# Fitting a minibinder to a bacterial S4 domain

How can a small helical protein grip a surface that mixes oily, polar and charged groups? This site, on a bacterial RNA-binding S4 domain-containing protein, sets leucine and methionine among polar side chains, with arginine on a helix and acids on a loop. A binder must cover the nonpolar parts without stranding the rest.

The target sequence is: MRQVIVESQEITLEALLKWSGITPTGGQAKRLIQSGMVEVNSIIETRRGRKLVPGDIVHIINTDETIQVVRR

The starting minibinder, 89 residues long, is: MSAEEAARRRRRRGFLRFALPLLDIVARTRDPAAVRAAREIIDLAARSDDKEEIKRRFRALARKFGLEGDVDAFSAELSEWMRVKRETQ

Predicted starting complex, target first:
């Protein structure tokens, strides 16, 4: 499981995927999210602007890619 | 990083390299049904090694949604994913 450290209290789901290097472009992050391939806390999330907070767990369906959002 | 961890990363990247172009292709239709059909193909490709069945399902999708020009590119990406999956098991 990978951890992504946020300096602020929140980051959007799209920004998380882009910053983490999972998708190289924002368009690909949008595609992945809006197609229903991303879960936040085990629930499919299709809103790319979903705000994430420390403790949220993001999973890419059909992969072992799981990201925990953490605070420094 | 262990060899096992490196193989898992390669498999993840290989899968997304396969899945993301397919999602881009069907997004051009602006039809949610095409996206759902692509998702089913992606899900099947994750759990199945039956390349011919997966190709058959994409050809059917392509006929339904006017994407016949993308069949060869899909087949090439599917073959690469099957290779990566095999090599990273």

Every structure and outcome here is a computed prediction, with nothing measured in a laboratory. All substitutions are in the binder, and each variant is built from and compared with the running best, initially the starting design.

## 1. Positions 13, 15 and 27

What happens to binding with arginine 13 to leucine, phenylalanine 15 to tyrosine and alanine 27 to asparagine? It likely goes down.

On the binder's first helix, Leu13 only grazes target Ile22. Tyr15 gains a hydrogen bond to target Asn62 but leaves Met37, and Asn27 loses alanine's contact with target Arg31. Binder Leu16 gains packing on target Leu32, but the salt bridge from binder Arg12 to target Asp64 disappears, as does packing by binder Leu23 on Arg31 and Val35 on Ser35. These scattered losses may outweigh the gains.

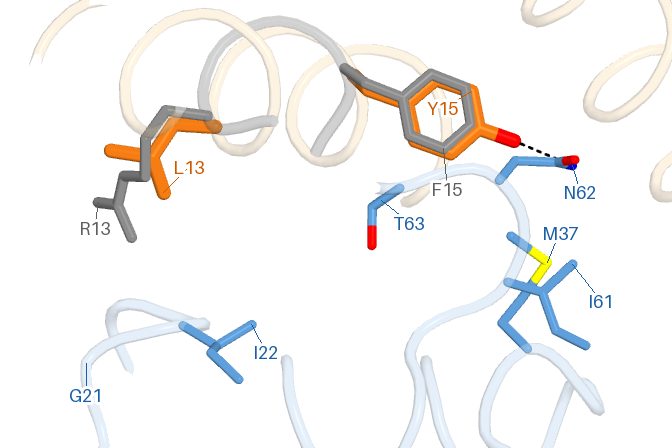
Phenylalanine 15 to tyrosine and arginine 13 to leucine near target Ile22, Met37 and Asn62, with old side chains gray, new ones orange and target residues blue. Each close-up shows one of several predicted models, with close polar atoms joined by dashes; a bond that most other predictions lack is treated as absent in the text.

## 2. Positions 15, 16 and 24

Do phenylalanine 15 to leucine, leucine 16 to isoleucine and aspartate 24 to glutamine reduce the binder's hold? Yes, the predicted hold is reduced.

Phe15 spans target Met37, Asn62 and Thr63, whereas the smaller leucine reaches only Asn62. Ile16 settles against target Leu32 and Ile60, but neutral Gln24 trades a salt bridge with target Arg31 for simple packing. Binder Arg8 also loses its salt bridge to target Asp64. Both lost coverage and lost charge pairing could contribute.

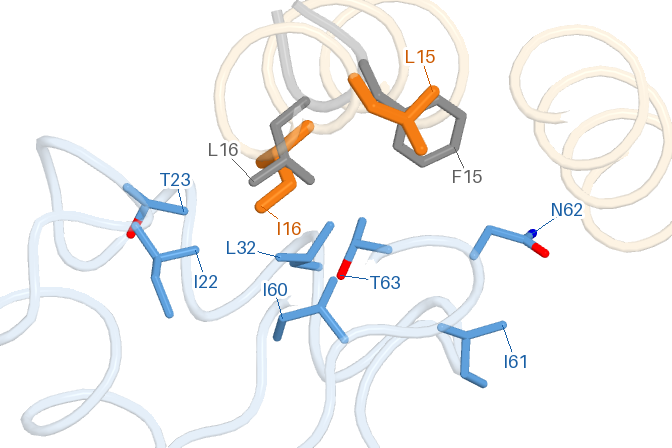
Phenylalanine 15 to leucine and leucine 16 to isoleucine, with target Leu32, Ile60, Asn62 and Thr63.

## 3. Position 8

Is there any binding penalty from arginine 8 to aspartate? Yes, a large one is predicted.

Arg8, on the first helix, forms a salt bridge with target Asp64. The variant has no reliable placement on the target, plausibly because an attraction gives way to repulsion between acids.

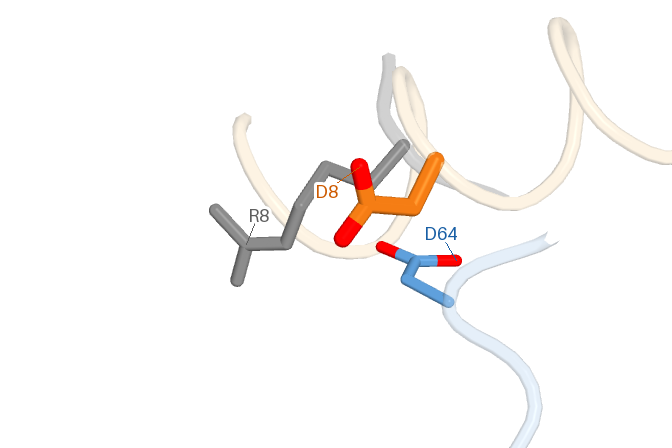
Arginine 8 to aspartate beside target Asp64, with the variant laid onto the earlier design's pose.

## 4. Positions 23, 24 and 27

With leucine 23 to glutamine, aspartate 24 to asparagine and alanine 27 to glutamate, is binding tightened or loosened? Greatly loosened, by the look of the prediction.

The original residues all meet target Arg31: Leu23 and Ala27 pack against it, while Asp24 pairs with its charge. The binding arrangement becomes uncertain, suggesting that a new acid at 27 cannot make up for disturbing this group.

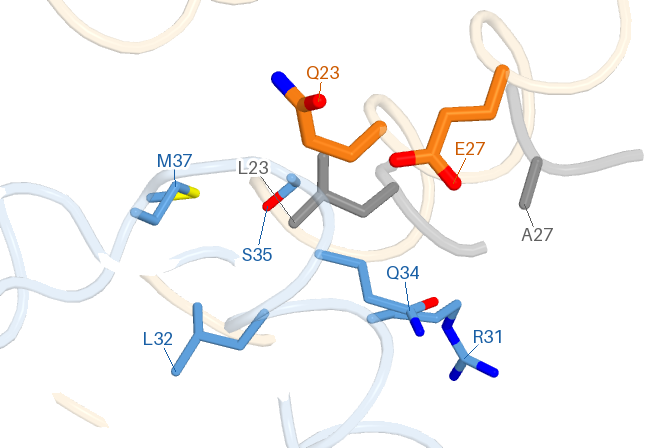
Leucine 23 to glutamine and alanine 27 to glutamate, near target Arg31 and Ser35.

## 5. Positions 12, 39 and 43

Relative to the running best, do arginine 12 to leucine, arginine 39 to isoleucine and aspartate 43 to glutamate give a tighter or looser binder? Looser, as modelled.

Arg12 forms salt bridges with target Asp64 and Glu65. On the second helix, Arg39 hydrogen-bonds to the target backbone at Ser35 and Gly36, and Asp43 to target Asn62. Hydrocarbon side chains cannot replace the arginines' polar bonds, though without a dependable model of the complex, no single cause stands out.

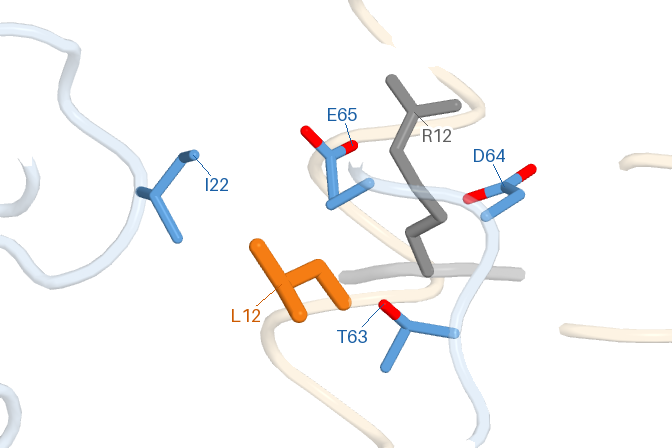
Arginine 12 to leucine, with target Thr63, Asp64 and Glu65.

## 6. Positions 8, 16 and 27

How does binding respond to arginine 8 to leucine, leucine 16 to isoleucine and alanine 27 to glycine? It likely falls sharply.

Leucine cannot form a salt bridge with target Asp64, and glycine lacks the methyl group that rests on target Arg31. Both isoleucine and glycine also favor helices less than the residues they replace. Any of these might explain why the binder finds no convincing position.

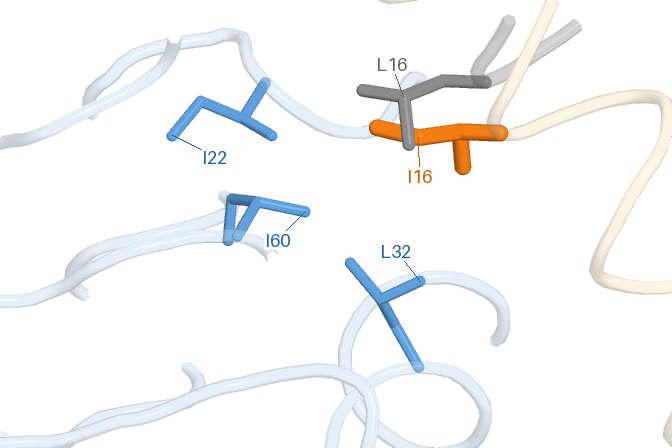
Leucine 16 to isoleucine, with target Ile22, Leu32 and Ile60.

## 7. Position 15

Does phenylalanine 15 to tyrosine weaken the hold on the target? No, the predicted hold becomes firmer, and this variant becomes the running best.

The ring still lies against target Met37, Asn62 and Thr63, and its new hydroxyl hydrogen-bonds to Asn62. Adding a polar bond while preserving packing probably explains the gain. Variant 1 includes the same substitution, so its loss seems to stem from the accompanying changes.

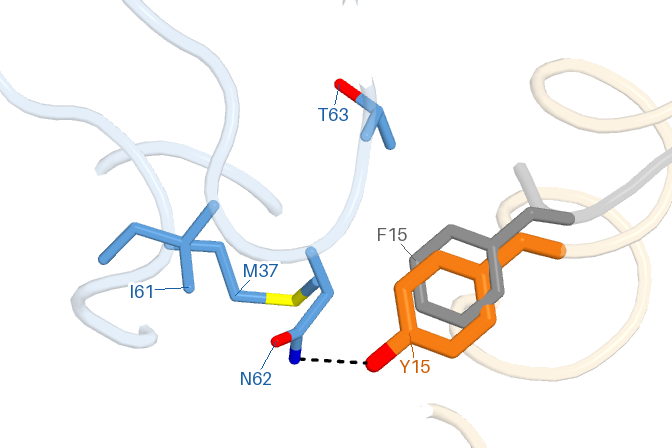
Phenylalanine 15 to tyrosine, with target Met37, Asn62 and Thr63.

## 8. Position 19

Does alanine 19 to serine carry a binding penalty? Yes, a penalty is predicted.

Either residue only brushes target Met37, so the contacts do not explain the result. Serine's hydroxyl may be awkward beside methionine, or its lower helix preference may unsettle the first helix.

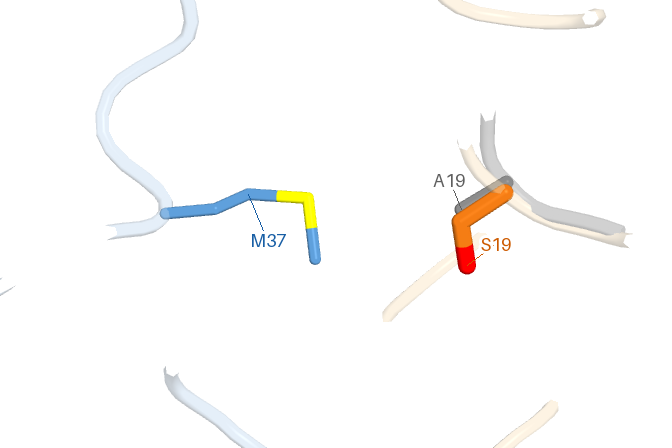
Alanine 19 to serine beside target Met37.

## 9. Positions 15, 39 and 55

Do tyrosine 15 to phenylalanine, arginine 39 to leucine and lysine 55 to arginine tighten or loosen binding? They loosen it greatly in the prediction.

No trustworthy complex emerges. Phe15 gives up the hydroxyl that bonds to target Asn62, and Leu39 cannot make arginine's hydrogen bonds to the target backbone. Lys55, on the third helix, has no lasting target contact, so the other substitutions are likelier causes.

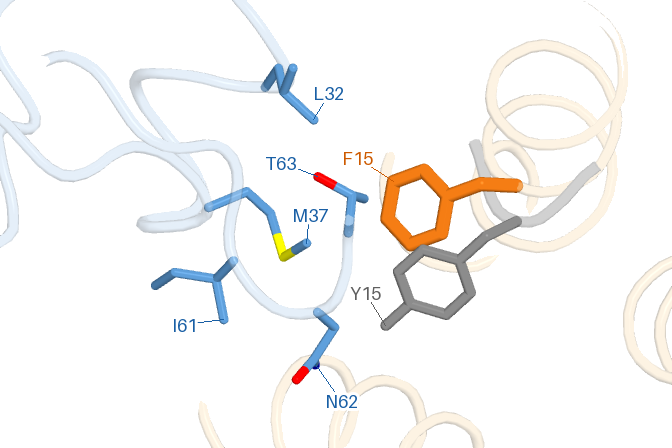
Tyrosine 15 to phenylalanine, with target Met37, Asn62 and Thr63.

## 10. Positions 8, 16 and 42

Is the variant with arginine 8 to histidine, leucine 16 to threonine and isoleucine 42 to leucine a tighter or looser binder? It is predicted to be much looser.

Histidine, shorter and mostly neutral, is probably a poor partner for target Asp64. Threonine adds polarity near target Ile22, Leu32 and Ile60, while Leu42 reshapes a side chain that packs on target Met37. With the binder's placement unresolved, these effects cannot be separated.

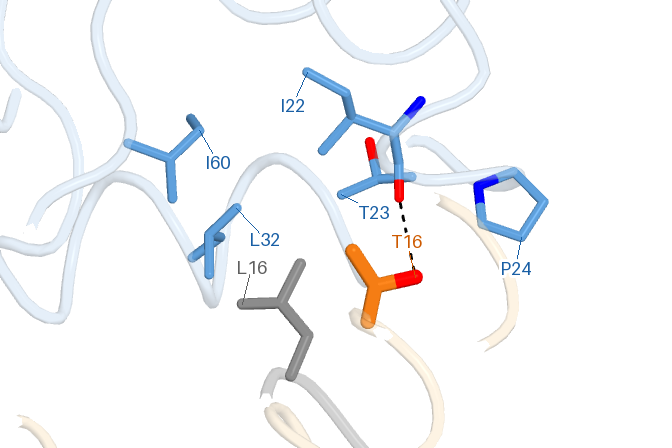
Leucine 16 to threonine, with target Ile22, Leu32 and Ile60.

## 11. Position 39

What happens to binding in the arginine 39 to glutamate variant? It likely drops steeply.

Arg39 lies against target Ser35 and Met37 and hydrogen-bonds to the backbone of Ser35 and Gly36. Glutamate yields no credible bound arrangement. Like the isoleucine and leucine tried here, it cannot donate to backbone carbonyls, which suggests this position needs a long hydrogen-bond donor.

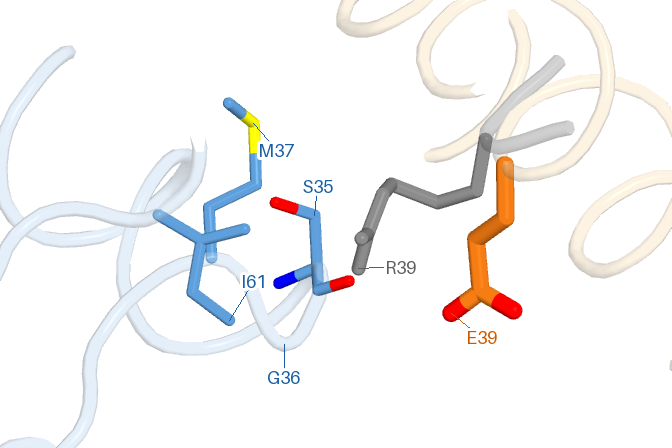
Arginine 39 to glutamate near target Ser35, Gly36 and Met37, with the variant laid onto the earlier design's pose.

## 12. Positions 13, 65 and 70

Do arginine 13 to glutamine, phenylalanine 65 to tyrosine and aspartate 70 to tyrosine reduce the binder's grip? Yes, the computed grip is far weaker.

None of the original residues, on the first, third and fourth helices, touches the target consistently, yet the variant's placement becomes doubtful. Contacts offer no explanation, though an effect on the binder's own fold is possible.

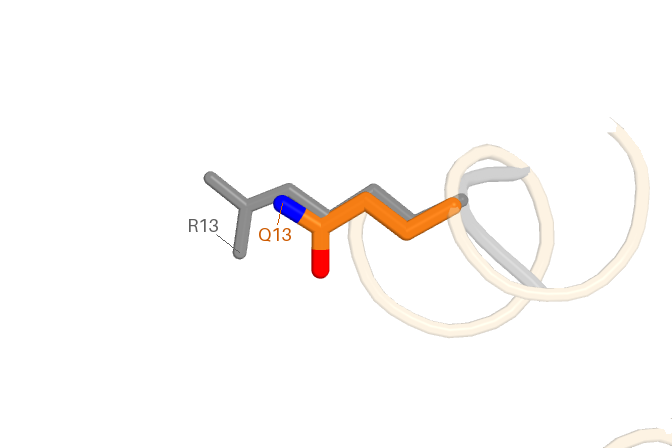
Arginine 13 to glutamine, with no target residue close enough to draw.

## 13. Positions 15, 16 and 46

Is there a cost to binding from tyrosine 15 to phenylalanine, leucine 16 to methionine and alanine 46 to valine? Yes, a heavy one is expected.

Tyr15's hydrogen bond to target Asn62 is forfeited, and valine may crowd that same asparagine where Ala46 fits against it. Met16 puts a more flexible chain near target Leu32. The complex is too uncertain to show which matters most.

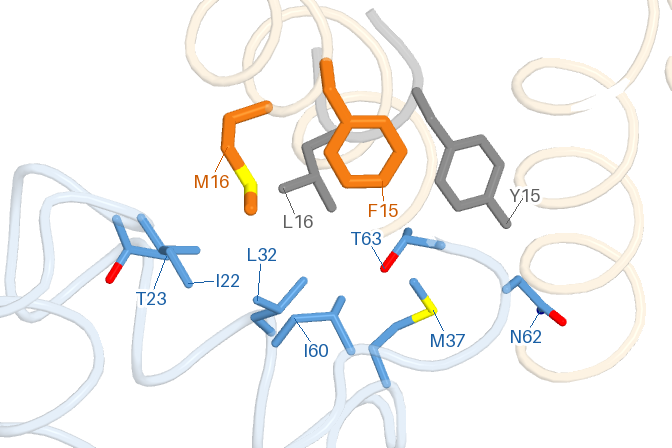
Tyrosine 15 to phenylalanine and leucine 16 to methionine, with target Leu32, Met37 and Asn62.

## 14. Position 20

With leucine 20 to glutamine, is binding tightened or loosened? Much loosened, judging by the model.

Leu20, on the first helix, packs against Gln28 and Leu32 of the target's helix. Glutamine leaves the binder without a clear resting place, probably because a polar amide makes a poor cover for Leu32.

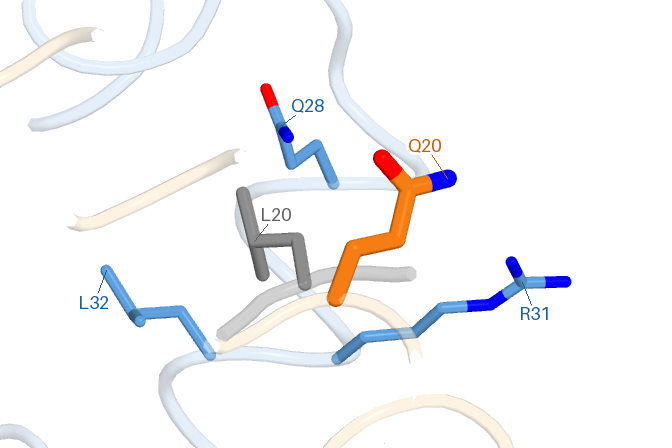
Leucine 20 to glutamine, with target Gln28, Arg31 and Leu32.

## 15. Positions 21, 51 and 80

Relative to the running best, do proline 21 to phenylalanine, lysine 51 to glutamate and glutamate 80 to arginine make a tighter or looser binder? Much tighter, as predicted, and this variant becomes the running best.

These positions make no steady target contact before or after, so direct contacts do not account for the gain. Proline disrupts helical hydrogen bonding, and replacing it might steady the first helix between Leu20 and Leu23. The charge reversals on the third and fourth helices could also help, so no substitution earns individual credit.

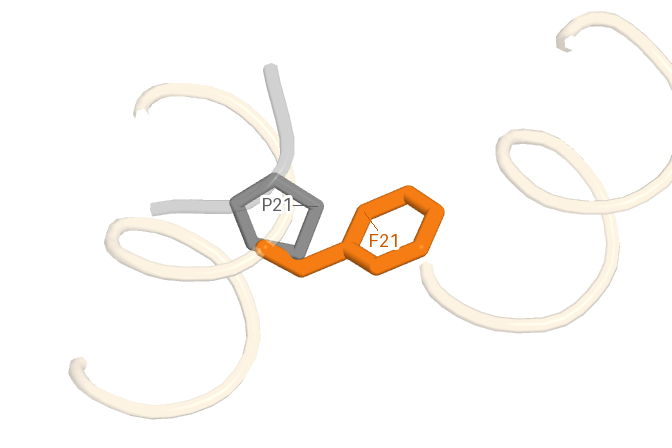
Proline 21 to phenylalanine, with no target residue near enough to draw.

## 16. Position 20

What does leucine 20 to valine do to binding? Binding likely goes down.

Valine still packs on target Gln28 and Leu32. Binder Arg13 gains a backbone hydrogen bond with target Gly21, and binder Leu16 packs on target Ile60, but binder Ala19 loses its packing on target Met37. The shorter side chain may shift the helix into a poorer fit. Together with the glutamine result, this suggests both size and nonpolar character matter.

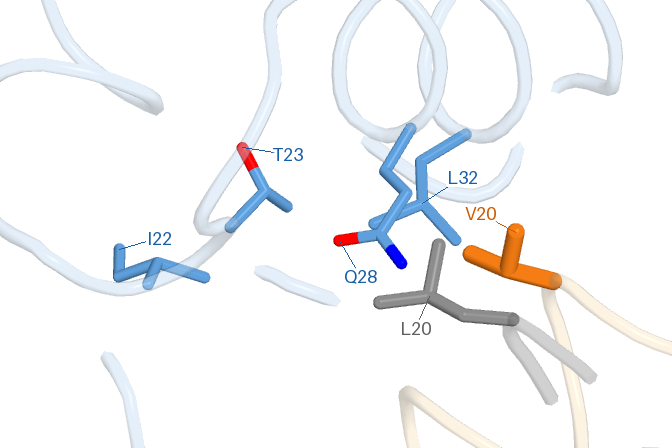
Leucine 20 to valine, with target Gln28 and Leu32.

## What this target wants

The overall best is variant 15, which carries Tyr15, Phe21, Glu51 and Arg80. Its modelled interface is confident, and its predicted binding is far better than the starting design's.

Its sequence is: MSAEEAARRRRRRGYLRFALFLLDIVARTRDPAAVRAAREIIDLAARSDDEEEIKRRFRALARKFGLEGDVDAFSAELSRWMRVKRETQ

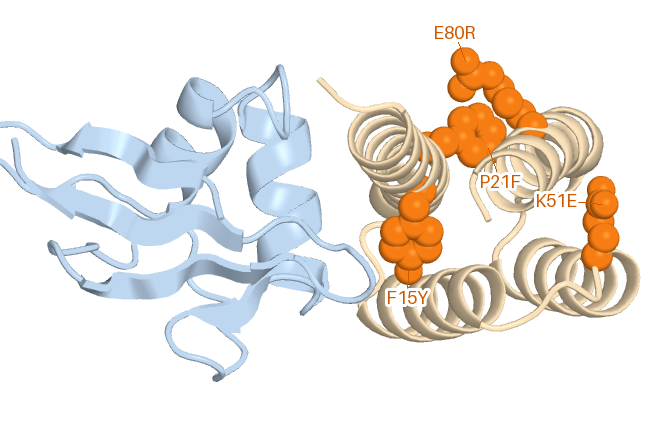
The whole final complex, with the target pale blue, the binder pale orange and side chains that differ from the start as orange spheres.

The predictions favor a nonpolar center on the binder: Leu20 and Leu16 against target Leu32, Ala19 and Ile42 against target Met37, and Leu23 against target Arg31 and Ser35. At position 15 they favor tyrosine, whose ring packs while its hydroxyl bonds to target Asn62. Binder Asp43 and Ala46 also meet that asparagine.

Around this center, they favor Arg8 and Arg12 facing the target's Asp64 and Glu65 loop, and Asp24 facing target Arg31. Arginine is also preferred at 39, although the final model shows it packing on target Ser35 and Met37 without the earlier backbone bonds. Phe21, Glu51 and Arg80 are supported only as a set.

Single substitutions argue against an acid at 8 or 39, serine at 19, and a polar or shorter side chain at 20. Preferences at 12, 16, 23, 24, 42, 43 and 46 are less certain, because those positions change only alongside others.